Researcher: Which surface of the target, a bacterial TonB family protein, does this nanobody cover?

Target: MRGGLNNRGPAASGGSGKAARSREEIELIFDRNKGRIYSLYACALRDNAELQGKLVLEFTIAPSGEVTMCRVVSSELKDPDLERKIIALVRLFRFDPKDVDSVTTTKPIDFFPA

Starting nanobody: QVQLVESGGGLVQPGGSLRLSCAASGFTLRGLATAWFRQAPGKEREGVSWLSSDGRRTTYVDSVKDRFTISRHNANNTVYLQMNMLKPEDTAIYYCAAMSPGKVVMMEQFFDYWGQGTQVTVSS

Structure prediction before any mutation:
Amino acid sequence: MRGGLNNRGPAASGGSGKAARSREEIELIFDRNKGRIYSLYACALRDNAELQGKLVLEFTIAPSGEVTMCRVVSSELKDPDLERKIIALVRLFRFDPKDVDSVTTTKPIDFFPA
Amino acid sequence: QVQLVESGGGLVQPGGSLRLSCAASGFTLRGLATAWFRQAPGKEREGVSWLSSDGRRTTYVDSVKDRFTISRHNANNTVYLQMNMLKPEDTAIYYCAAMSPGKVVMMEQFFDYWGQGTQVTVSS
């Protein structure tokens, strides 16, 4: 068994009465892109061996599947360049278009050197 | 077969202690990054403690810092989680996990070996 779920941010139905995009779909898309996230951190770690910690992102997914907002809620990394690159990557994620309300939720990611 | 098996969970009063064990069979834990995760009722699974592949670095989620200790004992191919001063909010199923060699980063998605979990219940 492999779980990609660290913590659920709030996922809410919108005011339109439509179903909300599932947390499982969100976790699947992050899992599909984990190698790209890994590469960004691994590269930054070469320049700063002390780089580690929890990063909490907040992001909005439109019905179109586009990520229309992504920001850092909190970061133990204290590496603005890495944070910016991760944000840019998340904004490139594409979810399946669905007849759902926009959702704003969070994704905590733990980064520790192996 | 390759597996991780957790044991040592149970019912304990607040302030009590438990030691969780995670025994590996079919592969060697020496040199592998390892971690403990937990999933409380109605919550998503979260990381609790991490041990680097060389065993020199340990990290803990803030809520368990100074109460929990992760260790790996290579002679018996086992990872432990010593849990002291337990609180009701520590109630969860605890899973051990191990990473294949060659990874640089301990992201949850890169742990390749997972146990089935052991229940820890802290109730007053």

Modeller: It covers a helical face bearing the target's Lys34, Ile37, Tyr38 and Tyr41, and the neighbouring strand and tail from Asp110 to Ala114. Numbering is sequential along each chain, with no antibody scheme. All structures and outcomes are computed rather than measured, with each effect judged by comparing predicted interfaces.

Researcher: What does lysine in place of Arg57, in the binder's CDR2, do?

Modeller: It is predicted to be very helpful. Arginine only grazes the target's Pro113 and Ala114, whereas lysine hydrogen-bonds to its Gln52, perhaps because the smaller charged tip fits there more easily. The binder's Val105 also gains contact with the target's Phe111. Lys57 enters the parent sequence, the best design so far.

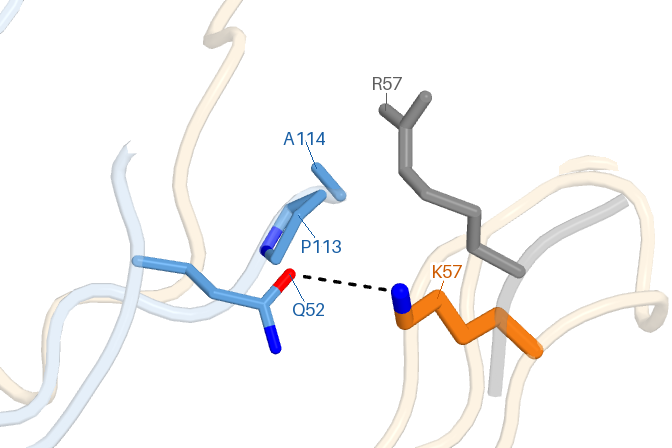
Lysine in place of Arg57 near Gln52, Pro113 and Ala114, with the old side chain gray, the new one orange and target residues blue. The close-ups each come from a single predicted structure, whose polar contacts are dashed; the text follows the consensus of the predictions, so the two can differ.

Researcher: And aspartate in place of Ala33 in CDR1, with tyrosine in place of Met107 in CDR3?

Modeller: The pair is far inferior by the score. Ala33 rests against the target's Ala114, and Met107 against its Ile37, Tyr38 and Phe111. The variant has no reliable placement. Either charge or a rigid ring could disturb these nonpolar contacts.

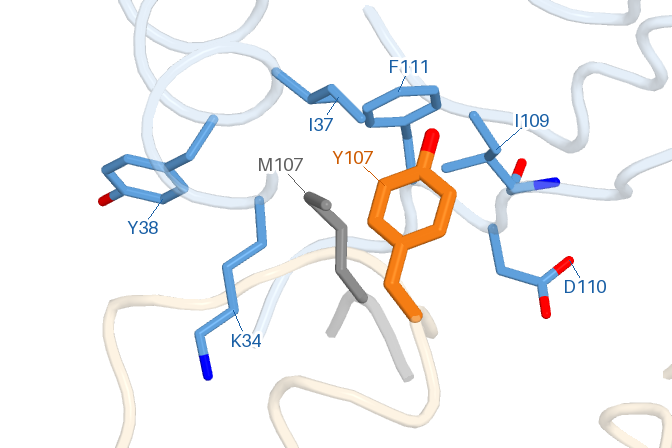
Tyrosine in place of Met107, overlaid on the earlier pose near the target's Ile37, Tyr38 and Phe111.

Researcher: What about asparagine in place of Glu108 in CDR3?

Modeller: That is expected to reduce affinity sharply. Glutamate brushes the target's Lys107, while asparagine keeps no consistent contact. The negative charge may matter, though so faint a contact hardly explains the drop.

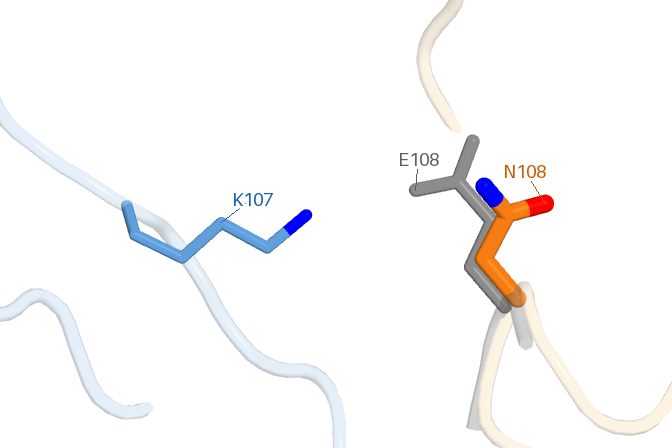
Asparagine in place of Glu108, with the target's Lys107.

Researcher: Suppose we put valine in place of Trp50 in CDR2 and arginine in place of Val105 in CDR3?

Modeller: Together they are predicted to be very harmful. Trp50 covers the target's Asp110 and Phe112, and Val105 nestles among its Tyr38, Tyr41, Phe111 and Phe112. No dependable complex emerges. Shrinking the tryptophan or pushing a charge among those rings could be responsible.

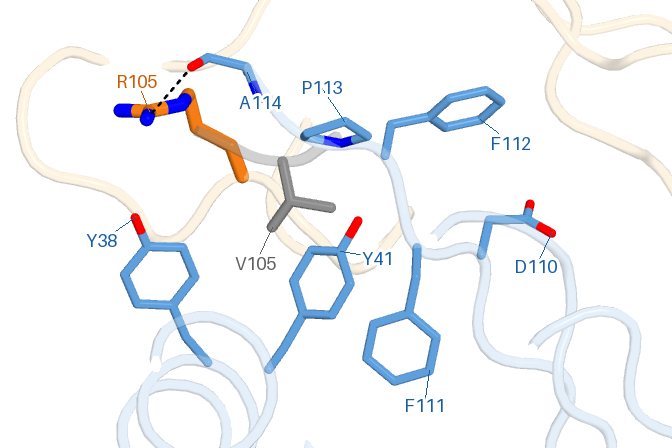
Arginine in place of Val105, with the target's Tyr38, Tyr41, Phe111 and Phe112.

Researcher: How about tyrosine in place of Leu32 in CDR1, plus asparagine in place of Lys103 in CDR3?

Modeller: By the score, this is greatly inferior. Neither residue at 32 touches the target consistently. Lys103 lies against the target's Tyr38, whereas asparagine only skims its Ala114. That lost packing may contribute, but the edits cannot be separated.

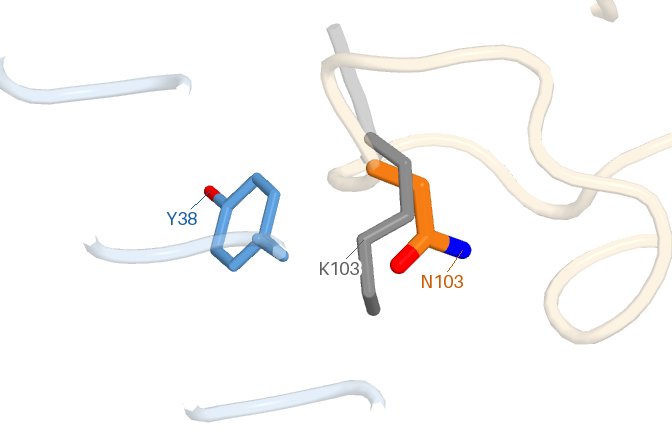
Asparagine in place of Lys103, with the target's Tyr38.

Researcher: What follows from aspartate in place of Val104 and glutamate in place of Gln109, both in CDR3?

Modeller: They are expected to enhance affinity. Like valine, Asp104 contacts and hydrogen-bonds to the target's Tyr38, and bonds backbone to backbone with its Ala114. Glu109 keeps the backbone hydrogen bond to the target's Lys34 and adds contact with its Asp31 and a salt bridge to its Lys107, which may offset the like charge of its Glu27. The binder's framework Gln39 and Glu44 also reach the target's Arg8 and Thr106, respectively. Both edits join the parent sequence, though neither can be credited alone.

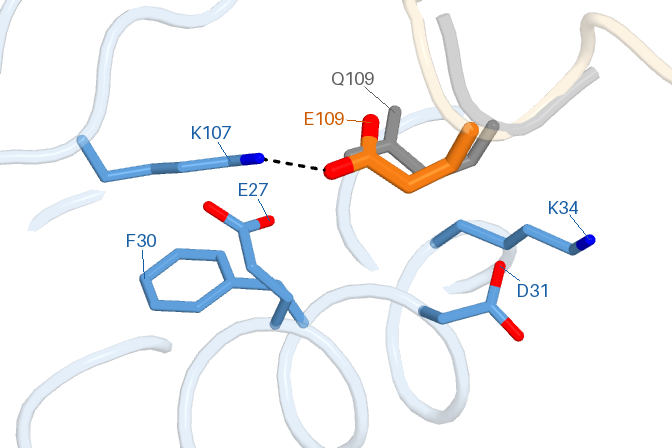
Glutamate in place of Gln109, with the target's Glu27, Asp31, Lys34 and Lys107.

Researcher: And serine in place of Lys103 by itself?

Modeller: A large reduction in affinity is expected. Lys103 now only skims the target's Ala114, yet with serine the binder cannot be placed reliably. The contacts don't explain this, though lysine may support the loop's shape.

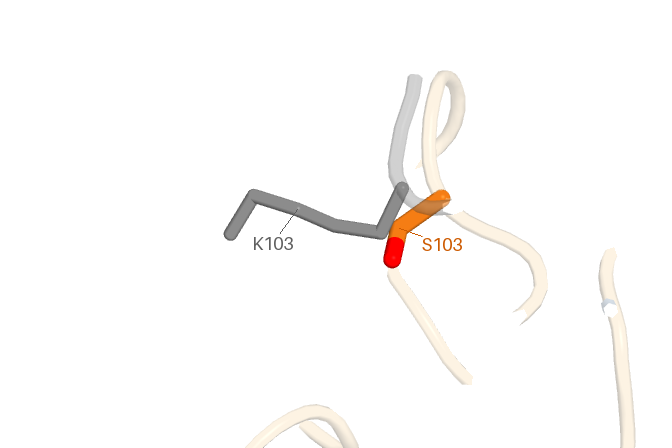
Serine in place of Lys103, overlaid on the earlier pose, with no target residue close enough to draw.

Researcher: What does asparagine in place of Ser53 in CDR2 do?

Modeller: It is predicted to be very harmful. Serine grazes the target's Ala114 and asparagine presses against it, while the binder's Val105 loses the target's Phe112. The larger side chain may crowd the tail.

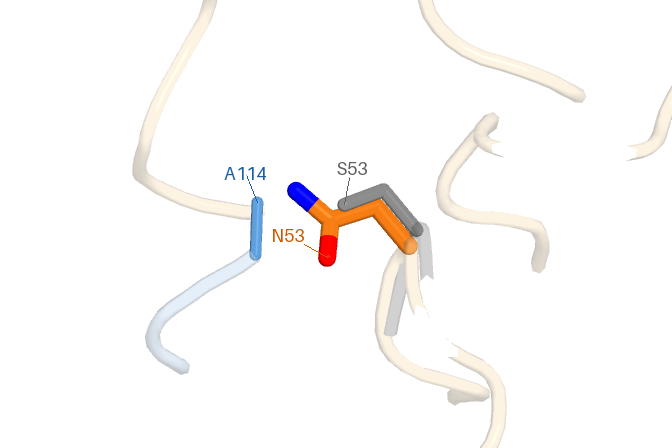
Asparagine in place of Ser53, with the target's Ala114.

Researcher: How does CDR3 take arginine in place of Lys103 with phenylalanine in place of Met106?

Modeller: The variant is far inferior by the score. Met106 lies against the target's Phe112 and Ala114 and pairs backbones with Phe112. The edited binder has no trustworthy pose. A stiff ring may fit poorly there, but Lys103 is also sensitive, even if arginine preserves its charge.

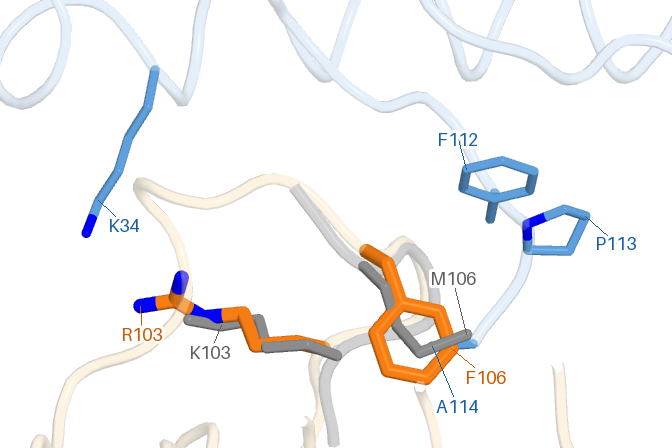
Phenylalanine in place of Met106 and arginine in place of Lys103, with the target's Lys34, Phe112, Pro113 and Ala114.

Researcher: Consider glycine in place of Ser52 in CDR2, with arginine in place of Val105.

Modeller: Affinity is expected to fall steeply. Ser52 lightly touches the target's Pro113 and Ala114, and Val105 fills the aromatic patch. The variant's placement is uncertain. Arginine again seems ill suited to those rings, although glycine could also loosen CDR2.

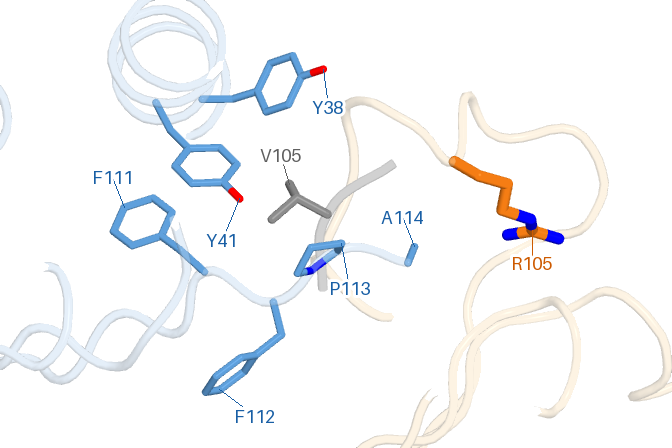
Arginine in place of Val105, overlaid on the earlier pose near the target's Tyr38, Tyr41, Phe111 and Phe112.

Researcher: What about alanine in place of Asp104 and tyrosine in place of Glu109?

Modeller: That pair is predicted to be harmful. Ala104 keeps the packing and backbone bond but loses the hydrogen bond to the target's Tyr38. Tyr109 trades the salt bridge for hydrogen bonds to the target's Glu27 and Lys107, and reaches its Phe30. The binder's Glu108 takes over the bridge but nears Glu27, and its Met107 leaves Tyr38 and gains the target's Ile109. The new contacts apparently don't make up for the old.

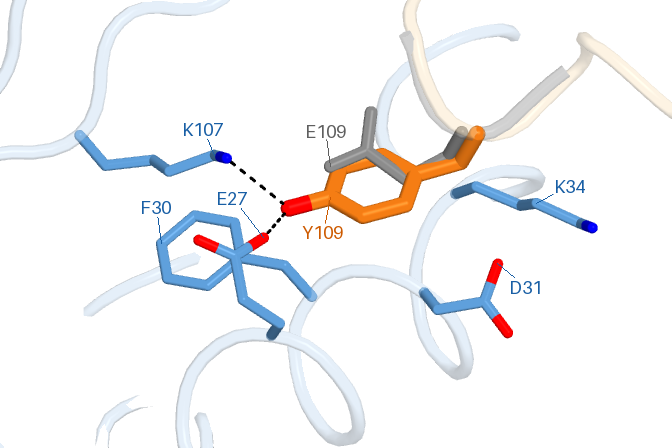
Tyrosine in place of Glu109, with the target's Glu27, Phe30, Lys34 and Lys107.

Researcher: And isoleucine in place of Leu32, with asparagine in place of Lys103?

Modeller: The score marks it as far inferior. Leu32 has no lasting target contact and Lys103 only a faint one, so contacts don't explain why the variant lacks a credible pose. The result fits a need for lysine at 103, without clearing isoleucine.

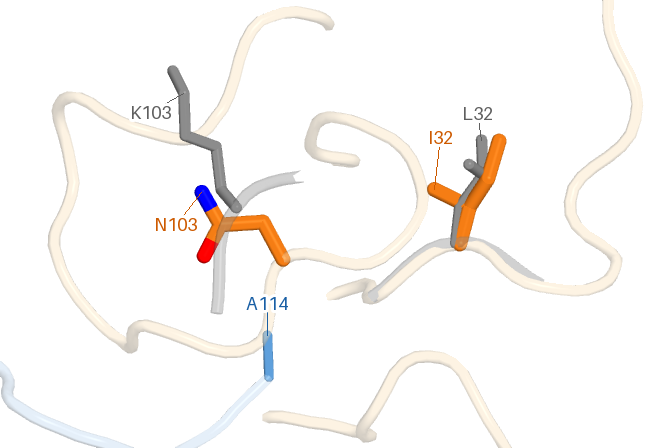
Asparagine in place of Lys103 and isoleucine in place of Leu32, overlaid on the earlier pose near the target's Ala114.

Researcher: What happens with leucine in place of Ser52?

Modeller: The prediction is that it does great harm. Where serine brushes the target's Pro113 and Ala114, leucine leans on Ala114. The binder's Val105 loses the target's Phe112, and its framework Trp114 loses the target's Gly4. As at 53, extra bulk may displace the tail.

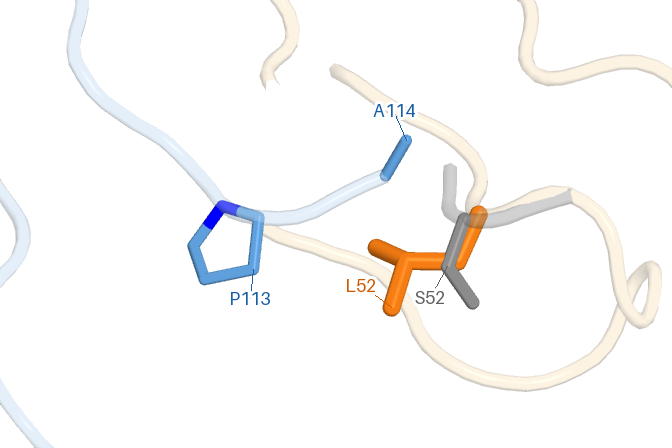
Leucine in place of Ser52, with the target's Pro113 and Ala114.

Researcher: How about tyrosine in place of Thr59 in CDR2, with proline in place of Asp104?

Modeller: This is superior by the score. Tyr59, like threonine, meets the target's Phe112, but offers an aromatic face. Pro104 gives up the hydrogen bond to the target's Tyr38, keeps the packing and the backbone bond to Ala114, and may stiffen the loop. The binder's Met107 gains contact with the target's Ile109 and a backbone bond to its Asp110, although Val105 loses Phe112 and Glu44 loses Thr106. Both edits enter the parent sequence, with their shares unresolved.

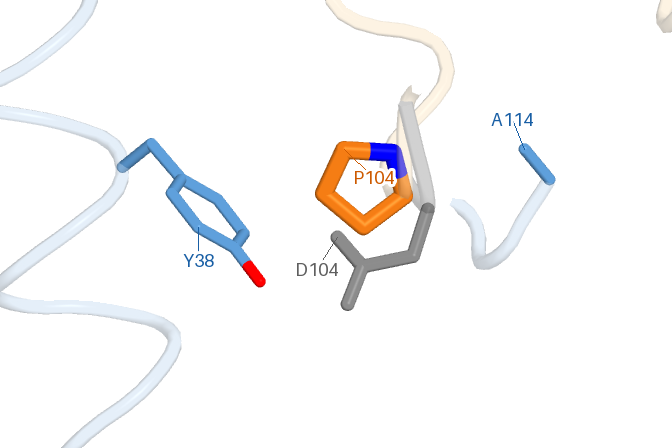
Proline in place of Asp104, with the target's Tyr38 and Ala114.

Researcher: And tryptophan in place of Tyr59, with asparagine in place of Val105?

Modeller: They are expected to reduce affinity greatly. Tyr59 meets the target's Phe112, and Val105 its Tyr38, Tyr41 and Phe111, but the variant has no convincing placement. Tryptophan may be too large, or asparagine too polar.

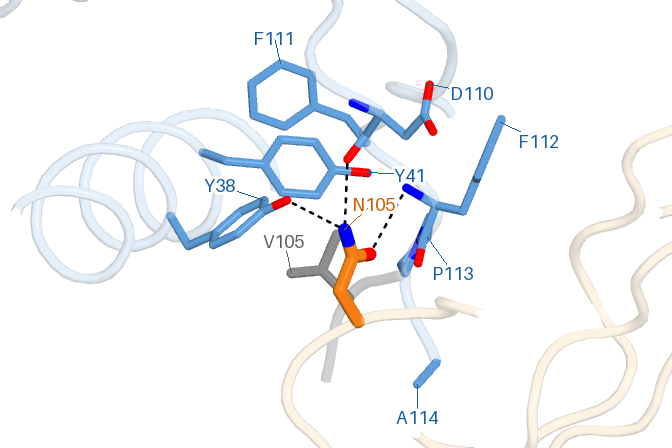
Asparagine in place of Val105, with the target's Tyr38, Tyr41 and Phe111.

Researcher: What about threonine in place of Tyr59 and phenylalanine in place of Met107?

Modeller: This trial's edits are predicted to be very harmful. Met107 fits among the target's Lys34, Ile37, Tyr38, Ile109 and Phe111, and the variant yields no reliable complex. Earlier designs accommodate Thr59 against Phe112, so suspicion falls on the rigid ring at 107, though it is not isolated.

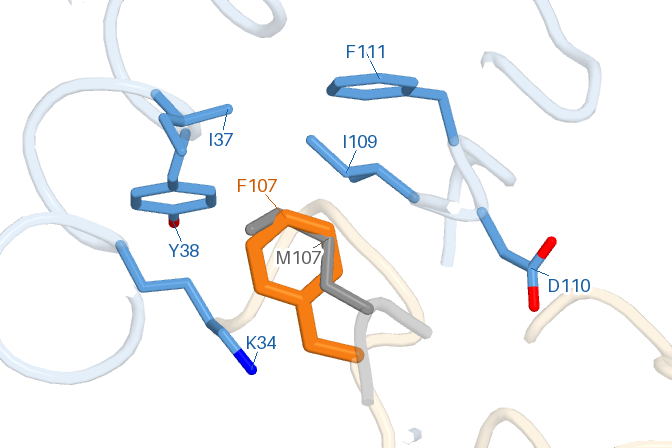
Phenylalanine in place of Met107, with the target's Lys34, Ile37, Tyr38, Ile109 and Phe111.

Researcher: Which design is best overall?

Modeller: The one carrying Lys57, Tyr59, Pro104 and Glu109. It is far superior to the start by the score, and its interface is predicted with confidence.

Final nanobody: QVQLVESGGGLVQPGGSLRLSCAASGFTLRGLATAWFRQAPGKEREGVSWLSSDGRKTYYVDSVKDRFTISRHNANNTVYLQMNMLKPEDTAIYYCAAMSPGKPVMMEEFFDYWGQGTQVTVSS

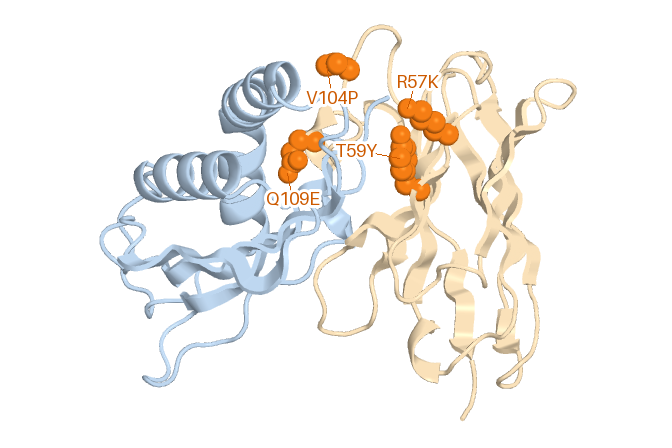
The final complex, with the target pale blue, the binder pale orange and side chains that differ from the start as orange spheres.

Researcher: So what does this target want from a binder?

Modeller: The predictions favor a CDR3 that pairs backbones with the target's Asp110, Phe112 and Ala114, with compact, nonpolar Val105 and flexible Met106 and Met107 against the aromatic surface. Around that core, they favor the binder's Trp50 and Tyr59 on Phe112, Pro104 on Tyr38, Phe110 on Lys34 and Tyr38, and lysines at 57 and 103. Acidic side chains suit 108 and 109, which in the final model form salt bridges with the target's Arg8 and Lys107, respectively.

They disfavor enlarging the binder's Ser52 or Ser53, replacing Lys103 and neutralizing Glu108. Polar or charged residues at 105 and rings at 106 or 107 also look unfavorable, though that evidence comes only from paired edits.